Biochemist: The target is a DUF3303 domain-containing protein from a Thermoplasmata archaeon, with this sequence: MSTMRVVIILFRLPKGSSNAEHQEFRRKFYGRDTSTWGGKYRYRLHGLLDEIPHMRFLSGAIMVKKEHLQMVEDLLQRFSAEYIWREVKPWDEDLQALSVSPE

The starting design is a 93-residue minibinder: MEIKYSVKKGDYTLEELQTKLNNLLLELEKKGYDAVVKISPSPDGRVEAIVVFQDPKDGFADLARFSAPLKSEEELKELIKNLPPNAIKLYYQ

Structure prediction before any mutation:
């Protein structure tokens, strides 16, 4: 049987969070693309999700390996986000997507 | 139990999405499942919904996804208002 354990995490920032707080969270969680030298060089400012295998379903809904759950929880808690998680039984396609290192 | 992590997005009307979502939530309540619904507008003028549901005796959850065009914030509020009141625990934006 599969030995990889995966979780889905649903989250949101607290009600009343400012636009600036939302933007900072998005940068730290999702990262952002940027460019220098008038667009000649493109690069990415890494967020948390750039450092772990993951799947994004919709705003505030992601799937990660269970071993990375605490890392996600730590960042969510830093922003006082409301969240829940549930362990899910992965499909083979999900196992393949989550087995690929982001490096 | 066979589990599908996502249902293919379709060209549902908002009324069809509401019907499918409500039918699923009522079925889950009937079966005694825990269910969490997240509903979000998307930048492309759609609403997306995900239901994460679990038999309390099972260590694993399943999920379903729905998407439809969304014309206004009022439609979003009506969608949420019309959800079954006793079948869901909502985490939403």
């Amino acid at each position: 049987m599969s030995t990889m354990r995966v979780v889905i995490i649903l989250f949101r920032l607290p009600k009343g969070s400012s636009n600036a707080e939302h933007q900072e969270f998005r940068r730290k969680f999702y990262g952002r693309d940027t460019s220098t030298w008038g667009g000649k060089y493109r690069y990415r400012l890494h967020g948390l999700l750039d450092e772990i295998p993951h799947m994004r379903f919709l705003s505030g809904a992601i799937m990660v390996k269970k071993e990375h759950l605490q890392m996600v929880e730590d960042l969510l808690q830093r922003f006082s986000a409301e969240y829940i998680w549930r362990e899910v039984k992965p499909w083979d396609e999900d196992l393949q997507a989550l087995s690929v290192s982001p490096e | 139990m066979e589990i599908k992590y996502s249902v293919k997005k379709g060209d549902y009307t908002l009324e069809e999405l509401q019907t499918k979502l409500n039918n699923l939530l009522l079925e889950l309540e009937k079966k005694g499942y825990d269910a969490v619904v997240k509903i979000s507008p998307s930048p492309d003028g759609r609403v997306e919904a995900i239901v994460v549901f679990q038999d309390p005796k099972d260590g694993f959850a399943d999920l379903a996804r729905f998407s439809a065009p969304l014309k206004s914030e009022e439609e979003l509020k009506e969608l949420i208002k019309n959800l079954p009141p006793n079948a869901i625990k909502l985490y939403y934006q």

Where does it sit?

Structural biologist: It covers target strand residues, including I8, L10, F57, L58, I84 and R86, and the loop from V88 to W91. All structures and effects on binding here are computed, not measured.

Biochemist: The first variant changes the binder from S to L at position 40, A to F at 49 and G to Y at 59. What happens?

Structural biologist: It is a far poorer predicted binder, with no reliable pose. The original residues only graze the target: S40 and A49 at L58, G59 at E87. Larger side chains may not fit, but I can't single one out. The starting design remains the parent.

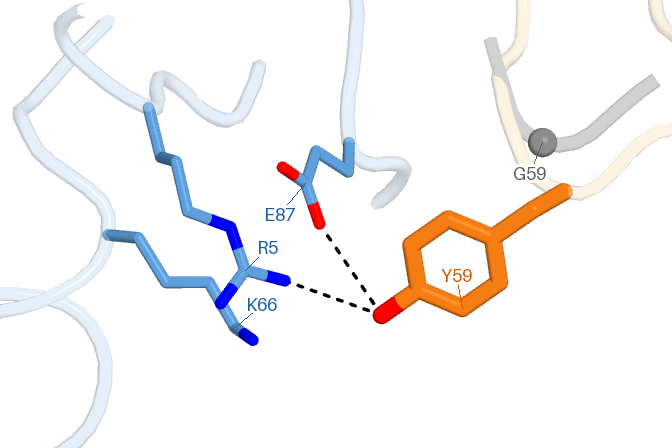
G to Y at position 59 beside target R5, K66 and E87, with the old side chain gray, the new one orange and target residues blue. These views use one predicted model apiece and draw its polar contacts as dashes; the text counts only contacts that most of the models share.

Biochemist: What about Q to G at position 93?

Structural biologist: Predicted binding is essentially unchanged, so the parent stays. This terminal glutamine only brushes target R12 and S59, and glycine makes no lasting contact, so there seems little to lose here.

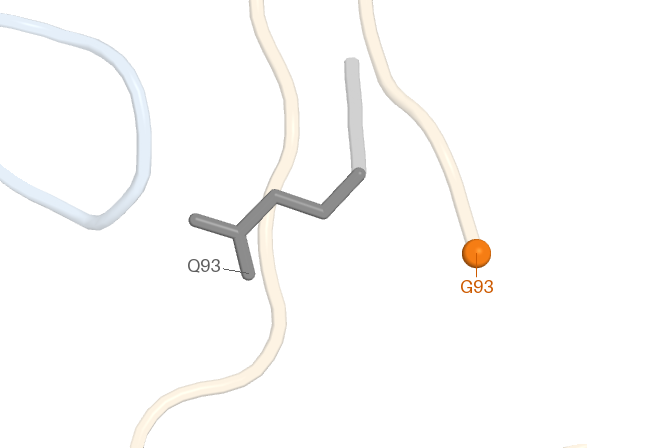
Q to G at position 93, with the old binder laid onto the new pose and no target residue close enough to draw.

Biochemist: And A to F at position 49, A to D at 61 and Q to R at 93?

Structural biologist: The calculation strongly disfavors them and cannot place the binder reliably. In the parent, A61 rests against target R86 and hydrogen bonds to E87, backbone to backbone. Aspartate is a poor strand former and might disturb that pairing, though the bulky F49 is also suspect.

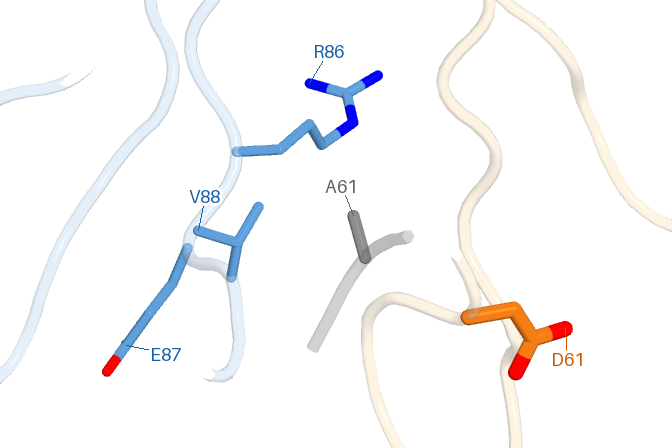
A to D at position 61 near target R86, E87 and V88, with the variant laid onto the parent's pose.

Biochemist: Next is V to L at position 36, K to Q at 38 and R to L at 65.

Structural biologist: That is predicted to diminish binding sharply, leaving no trustworthy pose. Binder V36 lies against target L10 and I84, while K38 and R65 hydrogen bond to the backbones of target S59 and F57, respectively. With all three disturbed, the cause is unclear.

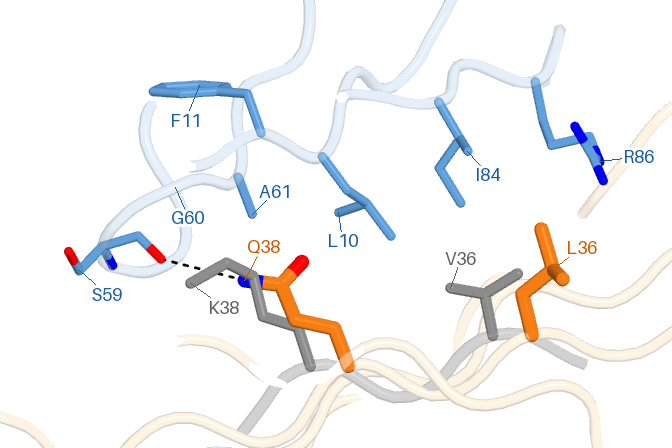
K to Q at position 38 and V to L at 36, near target L10, S59, G60 and I84.

Biochemist: How does Q to D at position 54 fare?

Structural biologist: It gives a poorer predicted binder with an uncertain pose. Q54, on the binder's second strand, just skims target R86. An acid might seem a natural partner there, and the contacts don't explain the loss.

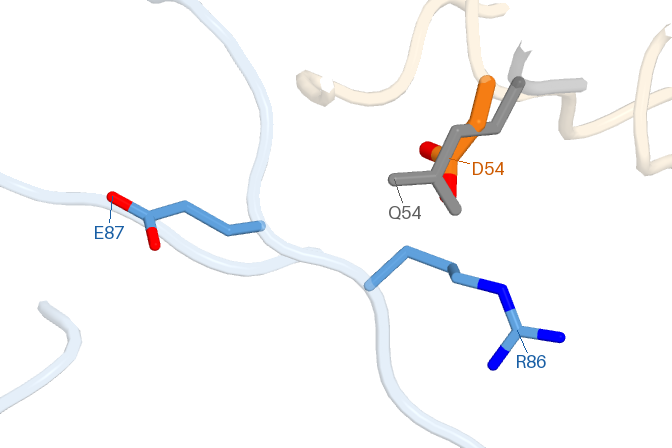
Q to D at position 54 near target R86 and E87, with the variant laid onto the parent's pose.

Biochemist: And Y to F at position 91?

Structural biologist: This mutation is predicted to boost binding, and the variant becomes the parent. On the binder's fourth strand, tyrosine meets only target I84, whereas phenylalanine also reaches R12, E82 and Y83. Without a hydroxyl needing water or a partner, the ring probably settles more closely.

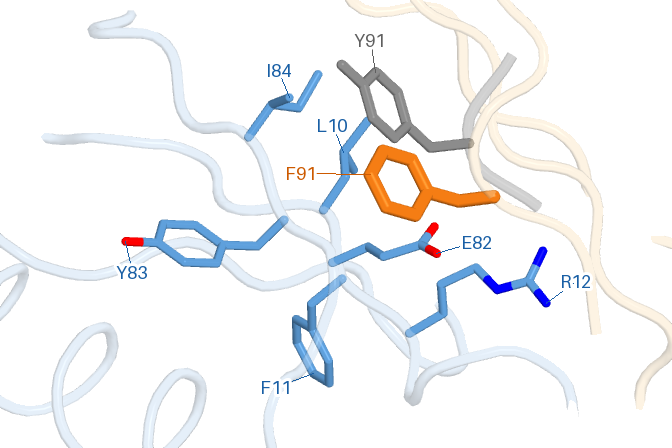
Y to F at position 91, among target L10, R12, E82, Y83 and I84.

Biochemist: Then K to A at position 38 with A to E at 87?

Structural biologist: The calculation favors the pair, and both carry forward. A38 keeps the contact with target L10 but gives up lysine's contact with G60 and hydrogen bond to S59. Binder Y5 also leaves target W91. In exchange, binder S40 meets target L58, L90's backbone bonds to target R12, and Q93 bonds to target F11's backbone. Removing the long lysine may let that edge close up. Position 87 makes no stable contact either way, but an indirect contribution remains possible.

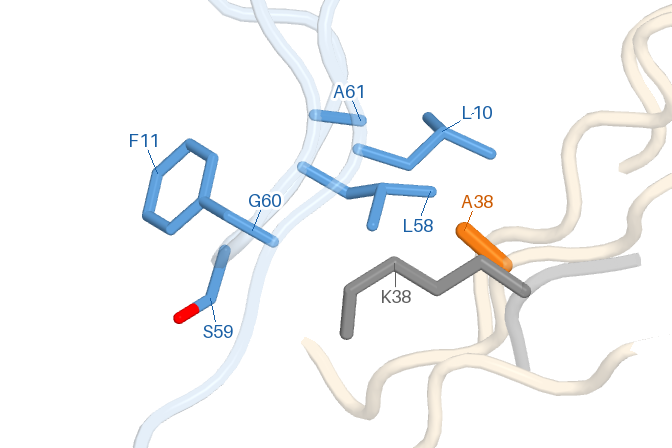
K to A at position 38, near target L10, L58, S59 and G60.

Biochemist: On that parent, what about A to E at position 61 and Q to I at 93?

Structural biologist: The result is a much poorer predicted binder with no dependable pose. Q93 now hydrogen bonds to the backbones of target F11 and S59, which isoleucine's side chain cannot do. Glutamate at 61 also brings an acid close to target E87. Either could matter.

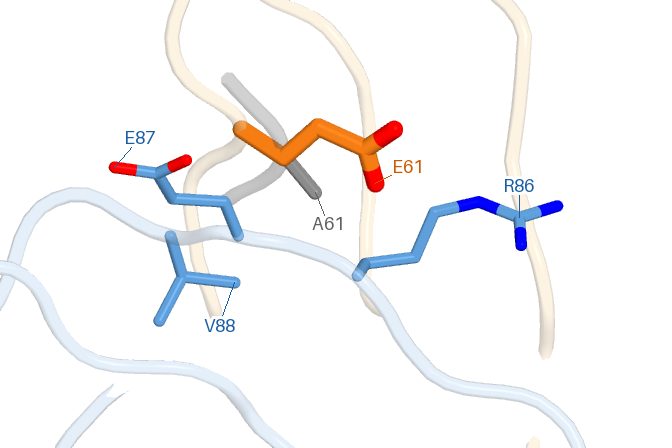
A to E at position 61, beside target R86, E87 and V88.

Biochemist: Take Y to K at position 5, F to W at 91 and Q to H at 93.

Structural biologist: Together they are predicted to diminish binding. Position 5 is off the target before and after. The larger ring at 91 gains target E82 but loses I84, and histidine loses glutamine's hydrogen bonds. Either loss could be responsible.

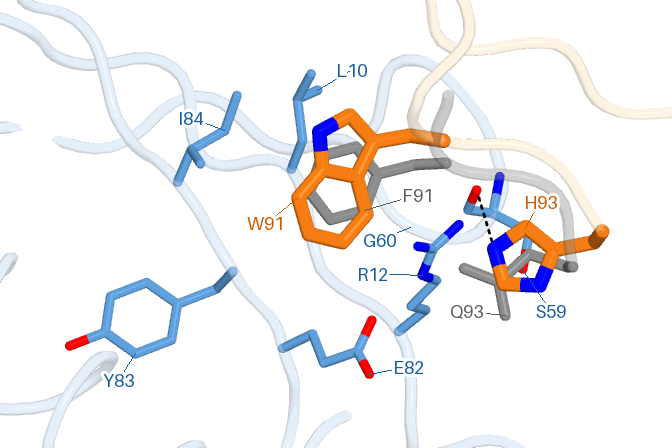
F to W at position 91 and Q to H at 93, near target R12, S59, E82 and I84.

Biochemist: What do G to P at position 59 and F to E at 60 do?

Structural biologist: The calculation is about neutral, so the parent stands. In this binder loop, proline grazes target E87 as glycine does. E60 keeps phenylalanine's contacts with target E87, V88 and K89 but sets like charges together at E87. Binder D58 gains a salt bridge and A61 a backbone bond, both to target K89, while A61 leaves R86. Gains and costs may cancel.

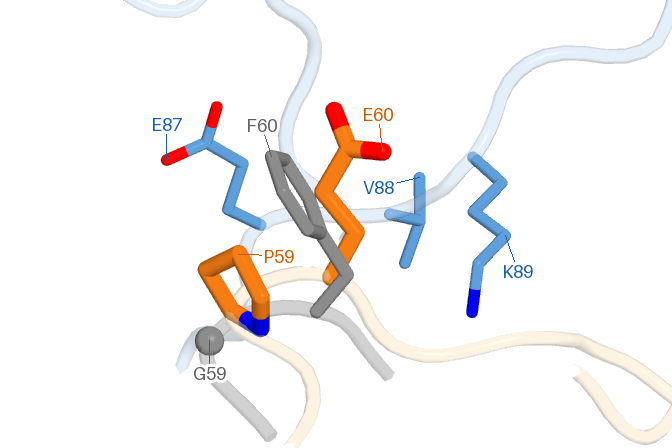
F to E at position 60 and G to P at 59, beside target E87, V88 and K89.

Biochemist: And V to I at position 52, F to M at 60 and L to I at 90?

Structural biologist: This variant is disfavored by the calculation. I52 still meets target I8, L10 and R86, and I90 keeps the backbone bond to R12. But M60 loses target V88, and binder A61 loses R86. Looser packing is a plausible cause.

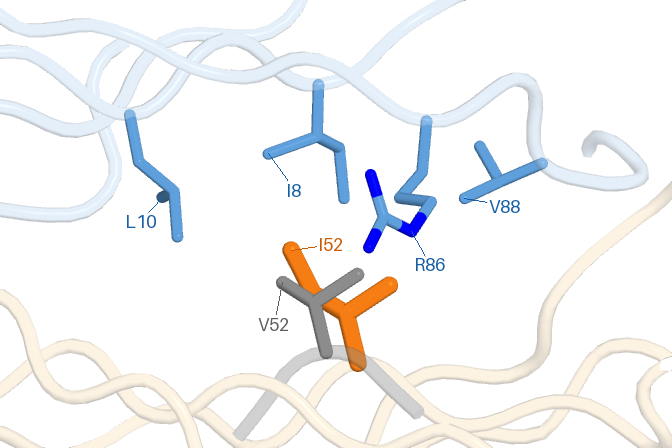
V to I at position 52, among target I8, L10, R86 and V88.

Biochemist: Suppose V to I at position 52 comes with E to R at 2 and K to Q at 4?

Structural biologist: That is a poorer predicted binder too. I52 keeps valine's partners, R2 only brushes target K89, and Q4 loses lysine's contact with target W91. The binder's own K89 also approaches the like-charged target R86. Isoleucine may crowd its spot, but it never appears alone.

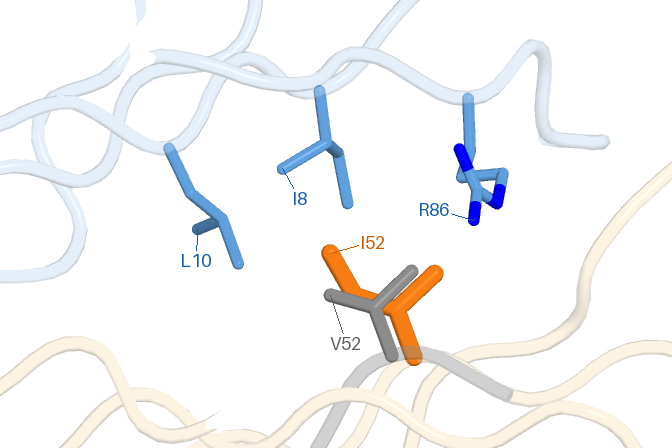
V to I at position 52, against target I8, L10 and R86.

Biochemist: Now D to Y at position 34, F to N at 60 and Q to L at 93.

Structural biologist: These are predicted to diminish binding greatly, and no convincing pose emerges. They remove binder D34's salt bridge to target R86, the ring lying along target E87 to K89, and Q93's hydrogen-bonding amide. Their shares can't be separated.

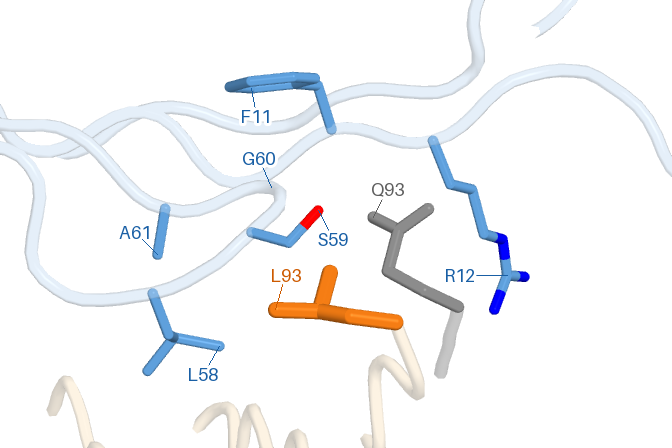
Q to L at position 93, near target F11, R12 and S59.

Biochemist: What about I to L at position 50?

Structural biologist: Predicted binding hardly moves, and the parent is kept. Leucine holds target F57 and L58 and adds I8, while binder Y5 regains target W91. This greasy patch appears to accept either isomer.

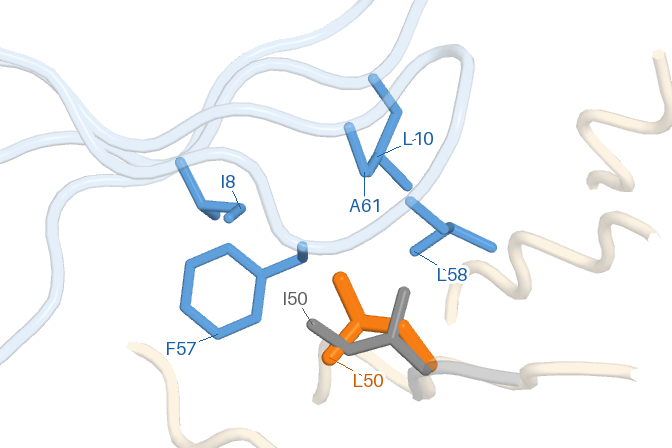
I to L at position 50, among target I8, F57 and L58.

Biochemist: And E to I at position 2, D to N at 34 and A to S at 49?

Structural biologist: The calculation finds little difference, so none is retained. Position 2 stays off the target, and serine skims target L58 as alanine does. N34 loses the salt bridge to target R86, which suggests that bridge is dispensable.

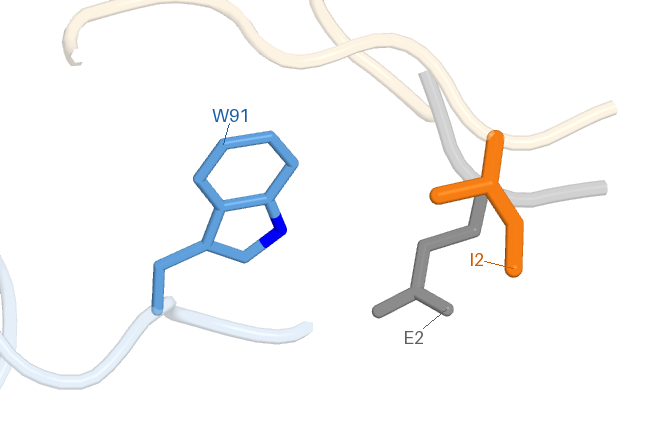
E to I at position 2, near target W91.

Biochemist: What if G to P at position 59 and F to E at 60 come with L to F at 63?

Structural biologist: That makes a better predicted binder, and it becomes the parent. On the binder's third strand, leucine touches target I8, F57 and V88; phenylalanine keeps them and extends to M63 and W91. As before, binder D58 and A61 engage target K89, now joined by a salt bridge from D62, though A61 leaves R86 and E60 stays near E87's like charge. Since the loop pair alone is neutral, F63 makes the difference here, probably by filling this hydrophobic pocket better.

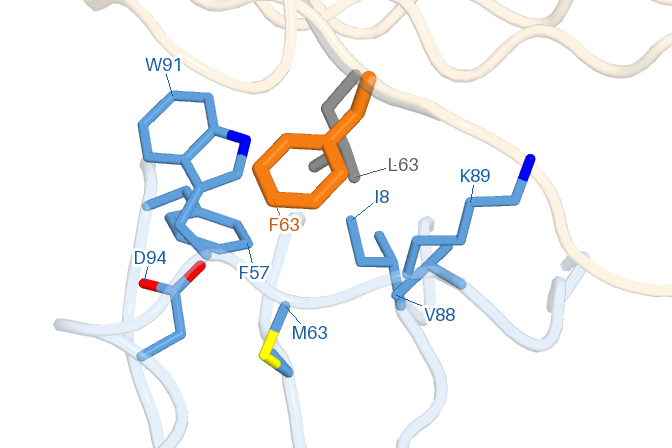
L to F at position 63, among target I8, F57, M63, V88 and W91.

Biochemist: From there, F to L at position 63 with R to N at 65?

Structural biologist: The calculation disfavors it. Leucine retains only target I8 and V88, and the shorter asparagine loses arginine's contact with F57. Binder I50 also loses target L58 and F91 loses E82, despite new packing by E60 and D62. That fits a need for the ring, though N65 may contribute.

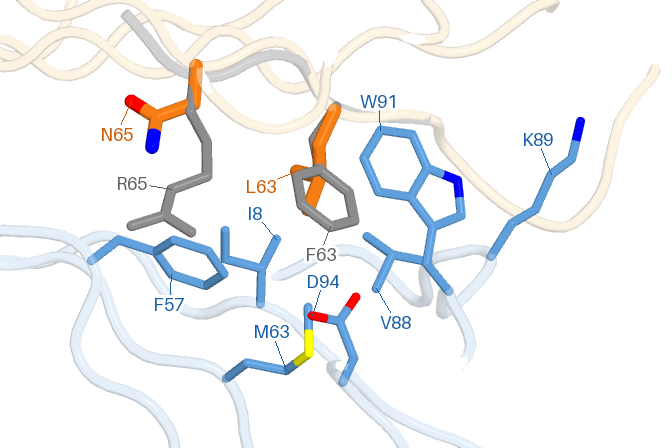
F to L at position 63 and R to N at 65, near target I8, F57, M63 and W91.

Biochemist: And A to S at position 61 with L to K at 90?

Structural biologist: They are predicted to diminish binding, so neither is kept. S61 preserves the backbone bonds to target E87 and K89, and K90 the one to R12. The contacts leave the decline unexplained.

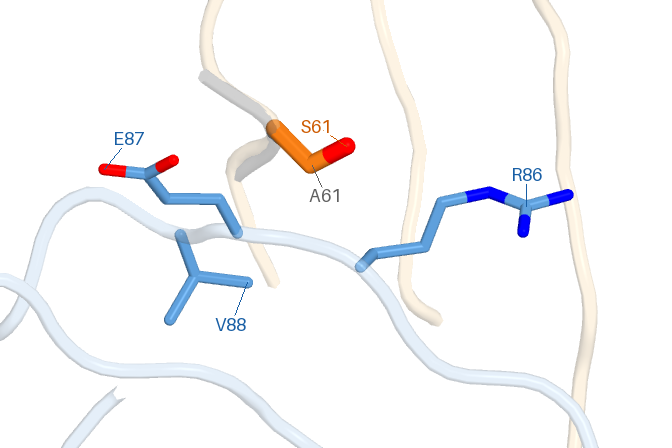
A to S at position 61, beside target R86, E87 and V88.

Biochemist: Which design is best overall?

Structural biologist: The one with A38, P59, E60, F63, E87 and F91. It is a far better predicted binder than the start, with a confidently modelled interface: MEIKYSVKKGDYTLEELQTKLNNLLLELEKKGYDAVVAISPSPDGRVEAIVVFQDPKDPEADFARFSAPLKSEEELKELIKNLPPNEIKLFYQ

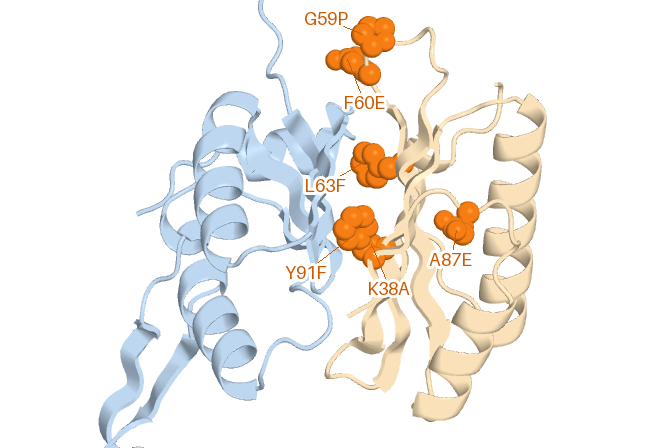
The final complex, with the target pale blue, the binder pale orange and side chains that differ from the start as orange spheres.

Biochemist: So what does this target want?

Structural biologist: The predictions favor phenylalanine at two binder positions: 63, against target I8, F57, M63, V88 and W91, and 91, against target L10 to R12 and E82 to I84. Between them, they favor a hydrophobic face, with valines at 36 and 52, alanine at 38, and isoleucine or leucine at 50.

Backbone hydrogen bonds from binder A61 and L90 hold the edges, helped by Q93 once it engages. Acids at 58 and 62 complement target K89, while the one at 34 looks optional.

The calculation argues against aspartate at 54 and tyrosine at 91. Less certainly, because these mutations come in groups, I would avoid bulk at 49, isoleucine at 52, tryptophan at 91, polar replacements at 61, and losing R65 or an engaged Q93.